# Designing a nanobody against cysteine dioxygenase

The surface of cysteine dioxygenase covered by the starting nanobody consists of a strand, the loop leading into it and a nearby helix. It offers hydrophobic side chains, exposed backbone groups and charges of both signs. Every structure and every change in binding described here comes from computation rather than experiment.

Target sequence: MSFIAPNPAPPAKPLAAPLAAMLADIAAAARAPEAERPGRVAAAIAPYLAVPDLLAPGACPCNPERYVRHLLHADPAGGYAVVALAWRPGQMSPVHAHRTWCALGVYRGTLTEGHYAPGTSGTPRQTGSVLRPRGATCHGPADPALIHRLANLSGEEAVSIHVYGVPYERFGADVNLVYAD

Starting nanobody: QVQLVESGGGLVQPGGSLRLSCAASGSTSRTYPRGWYRQAPGKQRELVAHISVFDYALYADSVKGRFTISRDNAKNTVYLQMNSLKPEDTAVYYCNEALDDDIFRPLGDDDDYASWGQGTQVTVSS

A model of the two together, with the target as the first chain:
């Protein structure tokens, strides 16, 4: 295993050091012009995805009924928020696009990303899929034509780190544009 | 099965302070998000404060600057420090343990996803 960014000396596992560093790098990237912002935020996440103590053990509990969000940070100015998503085997998002720019990285386990095209009847049609193992990133603008689903089709829990370009209190309504079926 | 017990409520004069505590017992192997809600007579339950597993705190606008949520994981307890209390803060205060931080989603049957305490009365006498 190789690290892309320098690791600090192994500490007595304080939660704050690598997580705080990642959050600071995300904050700096989030000041970029909006067209560049998703890619720069994904690049800010990437070096931390191999850091074993980025998130404390047991810090992202799964819900047996659905995947869940855990809040890491919200920009005080309301420009973005950072969450960890926790996925038990078999859990998946709805088929959706994003109402805001976004970036993500897979911290633990593997996710499958399904890709979809808009359908003529309003039901998106799957066009392919990609495995997103630990260390993988992706990003995108707010675009109703960029339709996907994330799923944990593996036998182990997965954790992914996501940044969305709205205040956290708007995550329930203003992140996902969900398609039926 | 987690059980949540609130304490620290009572009668206080306007401008006073109280500290609520919420101890959790039962399932202790993981750390979950925790929150405080309140309900005044004839009103809907409303969020007061929420703390993520990563110690990020969220507050209702009506209490920002006056209330502070904190957590002691060794005691499996969350606290709500309430300063500069107003008569409008009079309510039954409930703590909860949530499975996630998605606390702004539209109304639904959120009892499927949260454990609730029995509540503690806070009365700010005018």
């Amino acid at each position: 295993m190789s690290f892309i960014a320098p690791n600090p000396a192994p500490p007595a596992k304080p939660l704050a050091a690598p997580l705080a560093a990642m959050l600071a790098d995300i904050a700096a990237a989030a000041r970029a012009p909006e067209a560049e912002r998703p890619g720069r935020v994904a690049a800010a996440i990437a070096p931390y995805l191999a850091v074993p103590d980025l998130l404390a053990p047991g810090a992202c509990p799964c819900n047996p009924e659905r995947y869940v969000r855990h809040l890491l940070h919200a920009d005080p100015a309301g420009g973005y928020a950072v969450v960890a998503l926790a996925w038990r085997p078999g859990q998946m998002s709805p088929v959706h696009a994003h109402r805001t720019w976004c970036a993500l990285g897979v911290y633990r386990g593997t996710l499958t990303e399904g890709h979809y095209a808009p359908g003529t009847s309003g039901t998106p049609r799957q066009t392919g899929s990609v495995l997103r193992p630990r260390g993988a990133t992706c990003h995108g603008p707010a675009d109703p034509a960029l339709i996907h689903r994330l799923a944990n089709l593996s036998g182990e829990e997965a954790v992914s780190i996501h940044v969305y370009g709205v205040p956290y209190e708007r995550f329930g309504a203003d992140v996902n544009l969900v398609y039926a079926d | 099965q987690v059980q949540l017990v609130e304490s620290g409520g009572g009668l206080v004069q306007p401008g006073g302070s109280l500290r609520l505590s919420c101890a959790a017992s039962g399932s202790t192997s993981r750390t979950y998000p925790r929150g405080w809600y309140r309900q005044a007579p004839g009103k809907q339950r409303e969020l007061v404060a929420h703390i993520s597993v990563f110690d990020y705190a969220l507050y209702a606008d009506s209490v920002k600057g006056r209330f502070t949520i904190s957590r002691d994981n060794a005691k499996n307890t969350v606290y709500l420090q309430m300063n500069s209390l107003k008569p409008e803060d009079t309510a039954v205060y409930y703590c909860n343990e949530a499975l996630d931080d998605d606390i702004f989603r539209p109304l639904g049957d959120d009892d499927d996803y949260a454990s609730w305490g029995q509540g503690t009365q806070v009365t700010v006498s005018s």

Numbering is sequential along each chain and follows no antibody scheme. The target's loop includes Ala59 to Arg66, its strand Val68 to Ala74, and its helix Tyr168 and Glu169. All mutations are in the binder, and each mutant is built from and compared with the best design so far.

## 1. Pro33→Gly, Asp100→Phe and Phe104→Tyr

In the binder's CDR1, Pro33 grazes the target's His70. In CDR3, Asp100 forms a salt bridge with the target's Arg66 and touches Val68, while Phe104 rests against the target's Tyr168 and Glu169.

Predicted binding is much weaker, and the starting design stays. The mutant cannot be placed reliably on the target. Replacing a charge with a bulky ring may disturb CDR3, and glycine may loosen CDR1, but the effects cannot be separated.

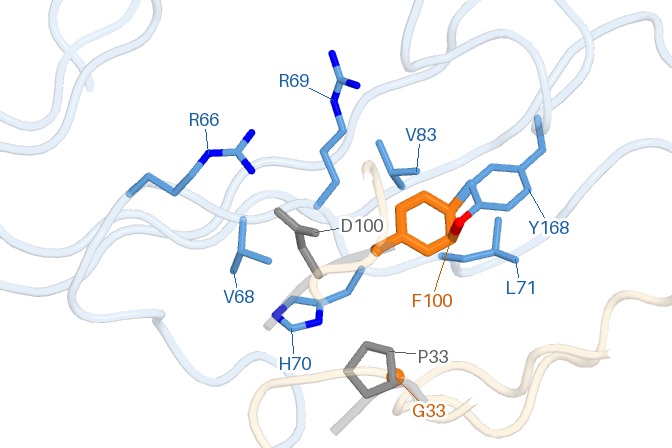
Asp100→Phe and Pro33→Gly near the target's Arg66, Val68 and His70, with old side chains gray, new ones orange and target residues blue. Here and below, any dashes link polar atoms that lie close in one sampled model; the text goes by what most predictions agree on, which may be fewer bonds.

## 2. Val53→Ile, Leu99→Glu and Phe104→Tyr

Val53 in CDR2 and Leu99 in CDR3 meet the target's loop at Ala59 and Asn63, respectively. Phe104 lies against the helix.

The modelled interface deteriorates sharply, so the mutant is dropped. Ile53 adds contact with the target's His70 and Glu99 hydrogen-bonds to Asn63, but Tyr104 loses the target's Tyr168. The binder shifts, separating its Tyr32 from the target's Pro61 and breaking the Asp100 salt bridge. The new contacts apparently fail to repay these losses.

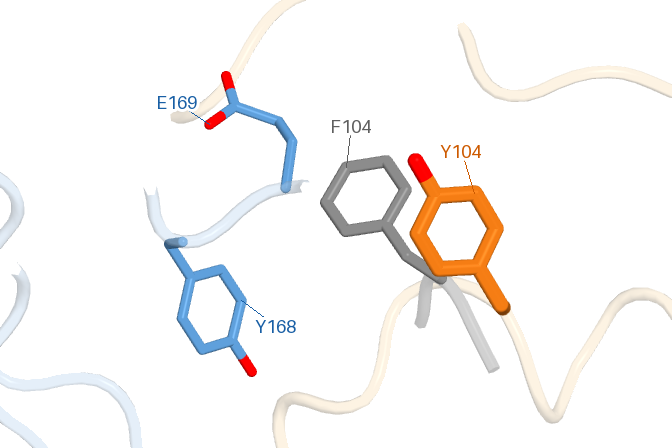
Phe104→Tyr beside the target's Tyr168 and Glu169.

## 3. Phe54→Tyr and Asp101→Thr

Phe54 in CDR2 nestles among the target's Leu55, Ala59, Cys60 and Leu72. Asp101 in CDR3 lies along the target's His70 and Leu71 and touches Tyr168. Its backbone hydrogen-bonds to the target's Arg69 backbone and to Tyr168, and it also bonds to the backbone of Leu71.

This pair is predicted to impair binding severely and is discarded. No dependable pose emerges. Asp101 is the likelier cause, since threonine is uncharged, branches next to the backbone and may not reproduce its hydrogen bonds.

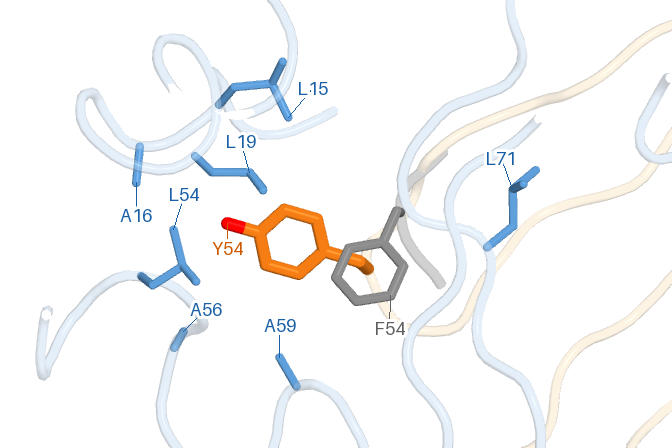
Phe54→Tyr among target residues including Leu15, Leu19 and Ala59.

## 4. Phe54→Tyr, Tyr56→Trp and Ile103→Val

Phe54 occupies the same hydrophobic patch. Tyr56, also in CDR2, covers the target's Leu71, His73 and Ala74 and hydrogen-bonds to the Ala74 backbone. Ile103 in CDR3 has no lasting contact.

Predicted binding is stronger, making this the best design so far. The pose shifts, and Tyr54 now meets the target's Leu15, Leu19 and Leu72. Trp56 gives up the hydrogen bond but keeps the strand contacts and reaches Pro6 in the target's N-terminal segment, while Val103 only brushes Met1. The broader indole ring plausibly helps by spanning both surfaces. Tyr54 is evidently tolerated here, which strengthens the suspicion against Thr101 in mutant 3.

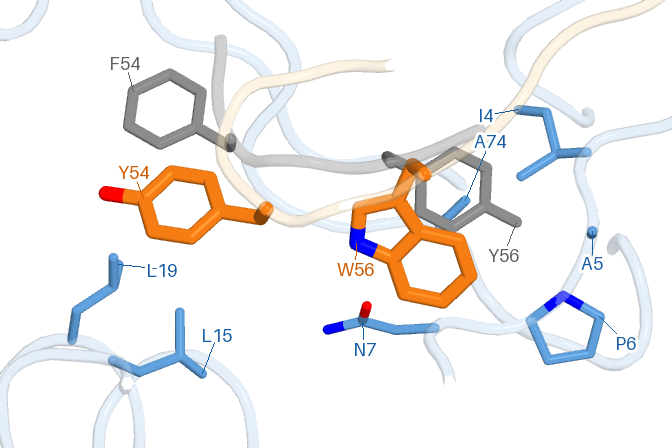
Phe54→Tyr and Tyr56→Trp with the target's Pro6, Leu15, Leu19 and Ala74.

## 5. Val53→Leu and Leu99→Tyr

In the shifted pose, both residues make only glancing contacts: Val53 with the target's Lys13, and Leu99 with its Pro61 and His70.

The modelled interface improves, and both mutations are carried forward. Leu53 settles against the target's Ala59 and Pro61, and Tyr99 against Asn63 and Pro64. Hydrogen bonds also appear from the binder's Tyr54, Ala57 and Asp111 to the target's Ala59, Asn7 and Asn63, respectively. The larger side chains probably fill space along the loop, where prolines offer good surfaces for aliphatic and aromatic groups.

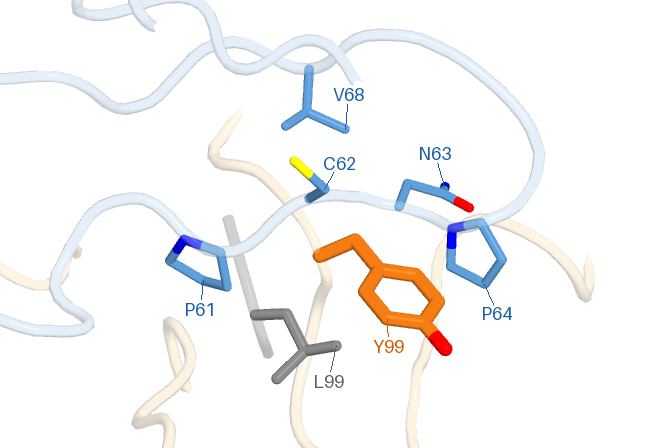
Leu99→Tyr beside the target's Pro61, Asn63 and Pro64.

## 6. Arg30→Gly and Tyr99→Leu

Arg30 in CDR1 leans on the target's Pro61 and forms a salt bridge with Glu157. Tyr99 covers the target's Asn63 and Pro64.

The change is computed to be strongly unfavorable, so mutant 5 stands. Gly30 makes no steady contact, Leu99 loses Pro64, and the binder's Asp111 no longer bonds to Asn63. Both mutations remove material facing the target's loop, and either could explain the decline.

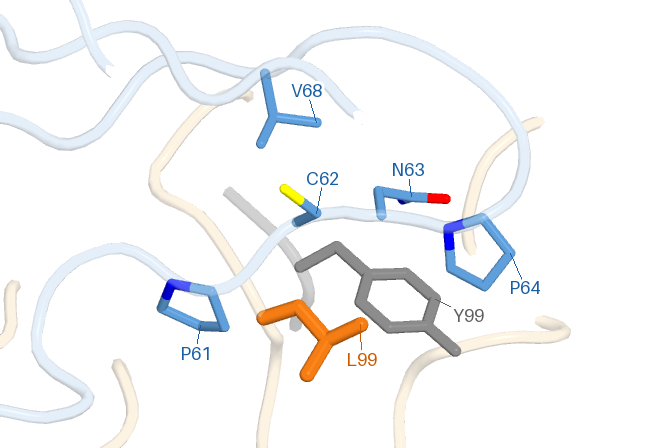
Tyr99→Leu next to the target's Asn63 and Pro64.

## 7. Arg30→Trp, Tyr54→Trp and Phe104→Gly

Arg30 again starts against the target's Pro61 and Glu157. Tyr54 touches the target's Leu19, Leu55 and Leu72 and hydrogen-bonds to the Ala59 backbone. Phe104 covers the target's Tyr168, Glu169 and Gly172.

Predicted binding is weaker, and mutant 5 is kept. Trp54 touches more of the hydrophobic patch but lacks the hydrogen bond. Trp30 moves to the target's Gly58, and Gly104 leaves the helix altogether. Extra packing at position 54 does not appear to offset what is surrendered.

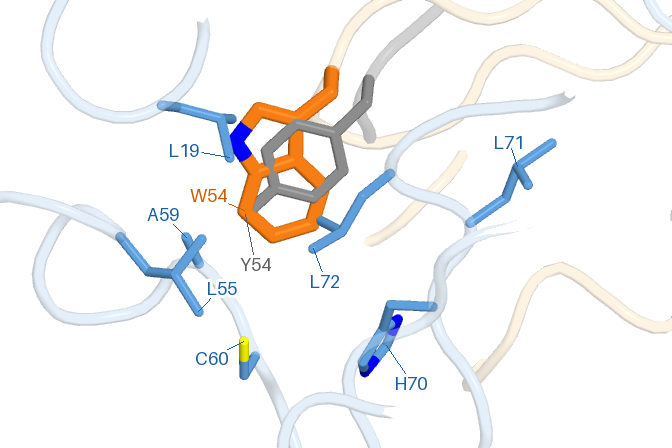
Tyr54→Trp among the target's Leu19, Leu55, Ala59 and Leu72.

## 8. Tyr54→Leu and Asp111→Val

Tyr54 sits among the target's leucines, bonded to Ala59. Asp111 in CDR3 has mixed surroundings: it forms a salt bridge with the target's Arg66 but presses against the like-charged Glu65. Its backbone bonds to the target's Asn63.

Together these mutations are predicted to improve binding, and this becomes the best design so far. Val111 keeps the backbone bond and the Glu65 contact, while Leu54 retains only Leu72. The binder's Trp56 gains the target's Ala9, Pro10 and Pro11. Relief of charge repulsion may outweigh the lost salt bridge, and a smaller residue 54 may let CDR2 settle differently.

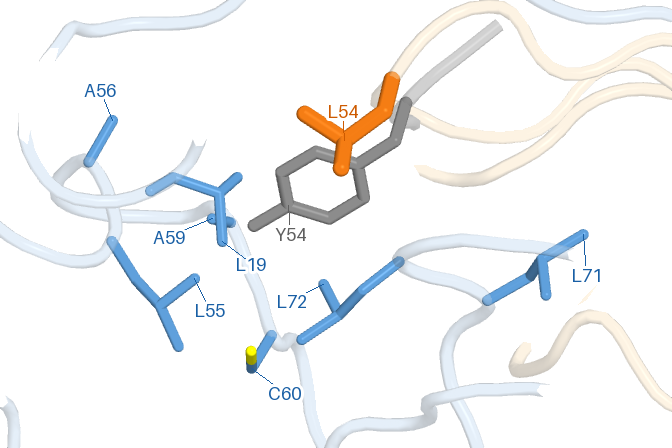
Tyr54→Leu with the target's Leu19, Leu55, Ala59 and Leu72.

## 9. Leu58→Met and Asp100→Pro

Leu58 in CDR2 touches the target's Pro8 and Tyr168. Asp100, now without its salt bridge, contacts only the target's Val68.

Binding is predicted to be far weaker, and mutant 8 is retained. The position of the binder becomes uncertain. Proline restricts the backbone and could distort the neighboring Asp101, although the more flexible methionine may also contribute.

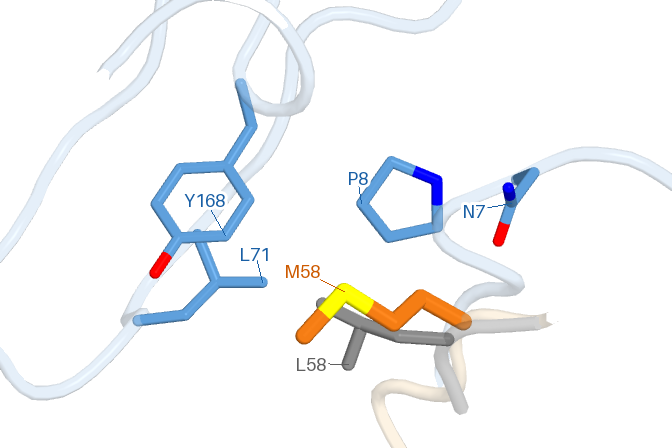
Leu58→Met, overlaid on the earlier design's pose, near the target's Pro8 and Tyr168.

## 10. Ala57→Val and Phe104→Leu

Ala57 in CDR2 makes a backbone-to-backbone hydrogen bond with the target's Ala9. Phe104 rests on the target's Tyr168 and Glu169.

The modelled interface deteriorates greatly, and neither mutation is kept. Val57 preserves the bond and adds packing against Ala9, whereas Leu104 loses Tyr168. Tyrosine and glycine at position 104 lost that contact too, suggesting that phenylalanine fits the helix particularly well. A cost from Val57 cannot be excluded.

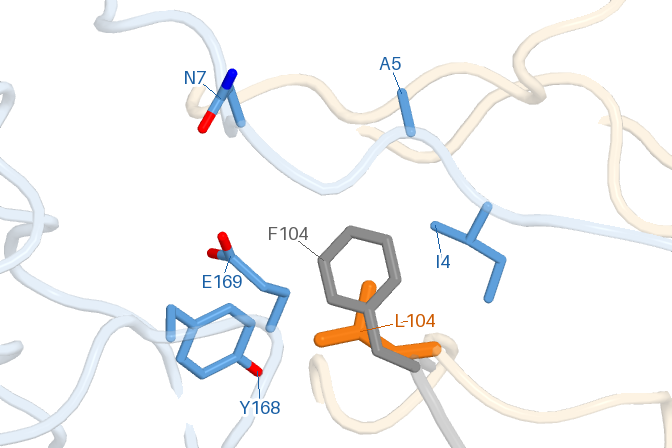
Phe104→Leu beside the target's Tyr168 and Glu169.

## 11. Arg30→Met and Leu53→Glu

Arg30 and Leu53 both lie against the target's Pro61, and Leu53 also touches Ala59.

This combination is computed to be highly unfavorable and is set aside. Met30 finds no stable partner and Glu53 keeps only Ala59. The binder's Tyr32 also leaves Pro61, and its Tyr99 leaves Asn63. Salt bridges appear elsewhere, including one from the binder's Lys64 to the target's Glu169, but they seem unable to replace the grip on the loop. A carboxylate is probably a poor match for this nonpolar spot.

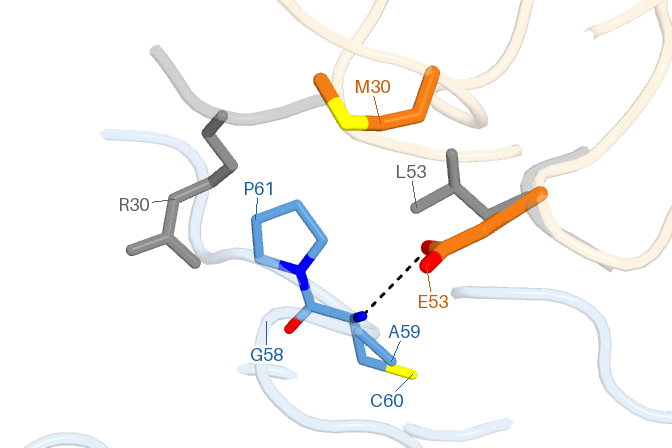
Leu53→Glu and Arg30→Met along the target's Gly58 to Pro61.

## 12. Tyr99→His and Asp101→Thr

Tyr99 covers the target's Asn63 and Pro64, while Asp101 hydrogen-bonds to the target's Arg69, Leu71 and Tyr168.

Predicted binding falls steeply, leaving mutant 8 in place. As in mutant 3, a design containing Thr101 yields no trustworthy pose. The recurrence points to position 101, though the smaller ring of His99 may add to the loss.

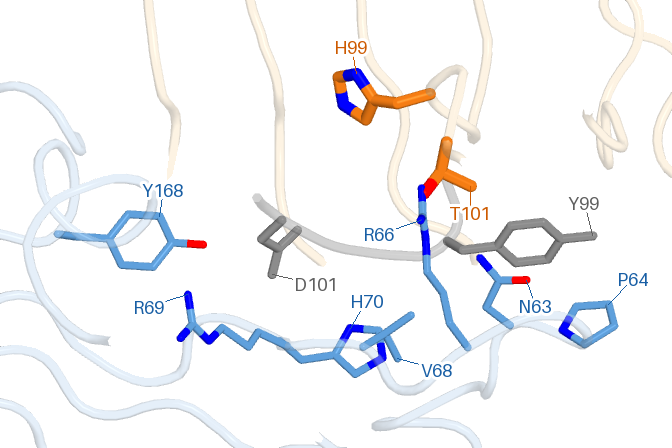
Asp101→Thr and Tyr99→His, overlaid on the earlier design's pose, near the target's Asn63, Pro64, Arg69 and Tyr168.

## 13. Trp56→Tyr and Val111→Leu

Trp56 lies between the target's Pro8 to Pro11 and its Leu71 to Ala74, hydrogen-bonding to the Leu72 backbone. Val111 touches the target's Glu65 and bonds through its backbone to Asn63.

The pair is predicted to impair binding substantially and is not adopted. Leu111 keeps valine's contacts and adds the target's Arg66. Tyr56 stays on the strand, bonding to His73, but loses the N-terminal segment. As the pose shifts, the binder's Ala57 and Leu58 release that segment too. This supports the inference that tryptophan holds the two surfaces together.

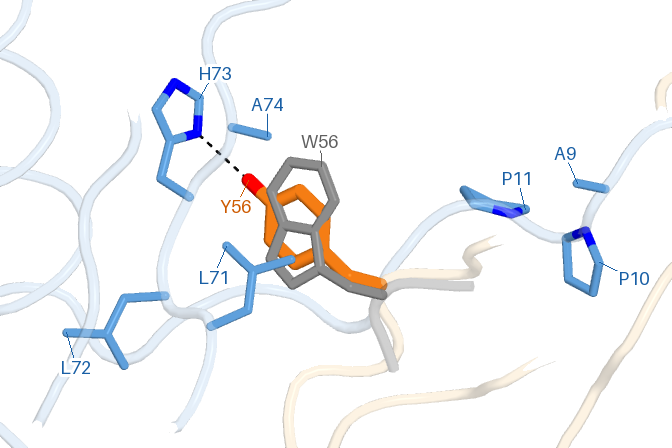
Trp56→Tyr with the target's Ala9 to Pro11 and Leu71 to Ala74.

## 14. Arg30→Leu, Pro33→Asp and Asp101→Trp

Arg30 contacts the target's Pro61, Pro33 skims its His70, and Asp101 is bonded to its strand and Tyr168.

Predicted binding is far weaker, so mutant 8 remains the best design so far. No convincing arrangement of the complex is found. Tryptophan is probably too large for the site of Asp101 and lacks its hydrogen-bond acceptors, but the CDR1 mutations may share the blame.

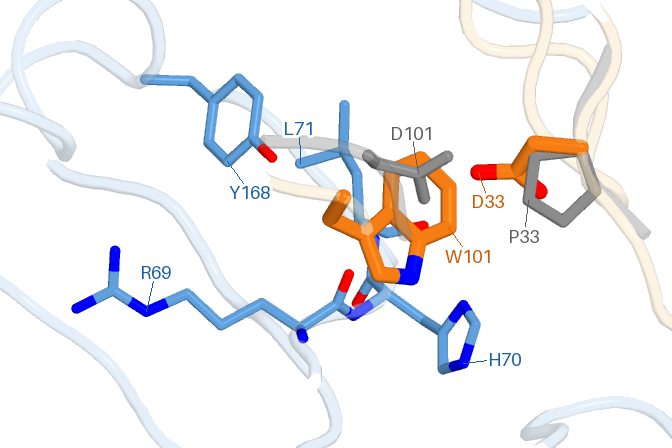
Asp101→Trp and Pro33→Asp, overlaid on the earlier design's pose, near the target's Arg69, His70, Leu71 and Tyr168.

## 15. Asp55→Asn, Ala57→Ile and Asp101→Glu

In CDR2, Asp55 touches the target's Pro11 and Ala57 bonds to the backbone of its Ala9. Asp101 holds the same position on the strand.

The change is computed to be very unfavorable and is rejected. Again the binder cannot be positioned with confidence. Glutamate preserves the charge but is one carbon longer, suggesting that reach matters at position 101. Ile57 may also crowd the target's N-terminal segment.

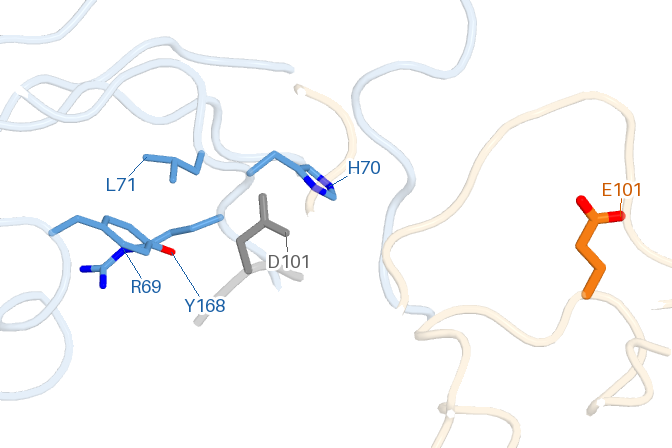
Asp101→Glu, overlaid on the earlier design's pose, beside the target's Arg69, His70, Leu71 and Tyr168.

## What this target wants from a binder

The best design overall is mutant 8, which carries Val53→Leu, Phe54→Leu, Tyr56→Trp, Leu99→Tyr, Ile103→Val and Asp111→Val. Its interface is modelled with confidence, and its predicted binding is much stronger than that of the starting nanobody.

Final nanobody: QVQLVESGGGLVQPGGSLRLSCAASGSTSRTYPRGWYRQAPGKQRELVAHISLLDWALYADSVKGRFTISRDNAKNTVYLQMNSLKPEDTAVYYCNEAYDDDVFRPLGDDVDYASWGQGTQVTVSS

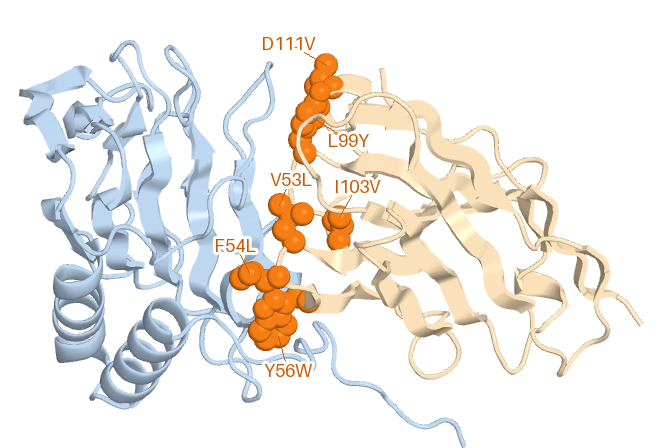
The final complex, with the target pale blue, the binder pale orange and side chains that differ from the start as orange spheres.

No mutation is tested alone, so these preferences are inferences. The predictions favor a short carboxylate at binder position 101, bonded to the target's strand, and tryptophan at 56, bridging that strand and the proline-rich N-terminal segment. They favor phenylalanine at 104 against the target's Tyr168. Along the target's loop, they favor Arg30 and Leu53 at Pro61, Tyr99 at Asn63 and Pro64, and a neutral Val111 beside Glu65. Position 54 accepts several hydrophobic residues, with leucine in the best design. The binder's Asp102 pairs with the target's Arg69, and its Asp109 and Asp112 with Arg66, though these three positions are untested.

The predictions argue against replacing Asp101, putting proline or a bulky ring at 100, enlarging Ala57, or introducing acids at 53 and 99. Above all, they favor holding the target's strand, loop, helix and N-terminal segment together, since a new salt bridge or extra packing does not reliably make up for a loosened hold on one of them.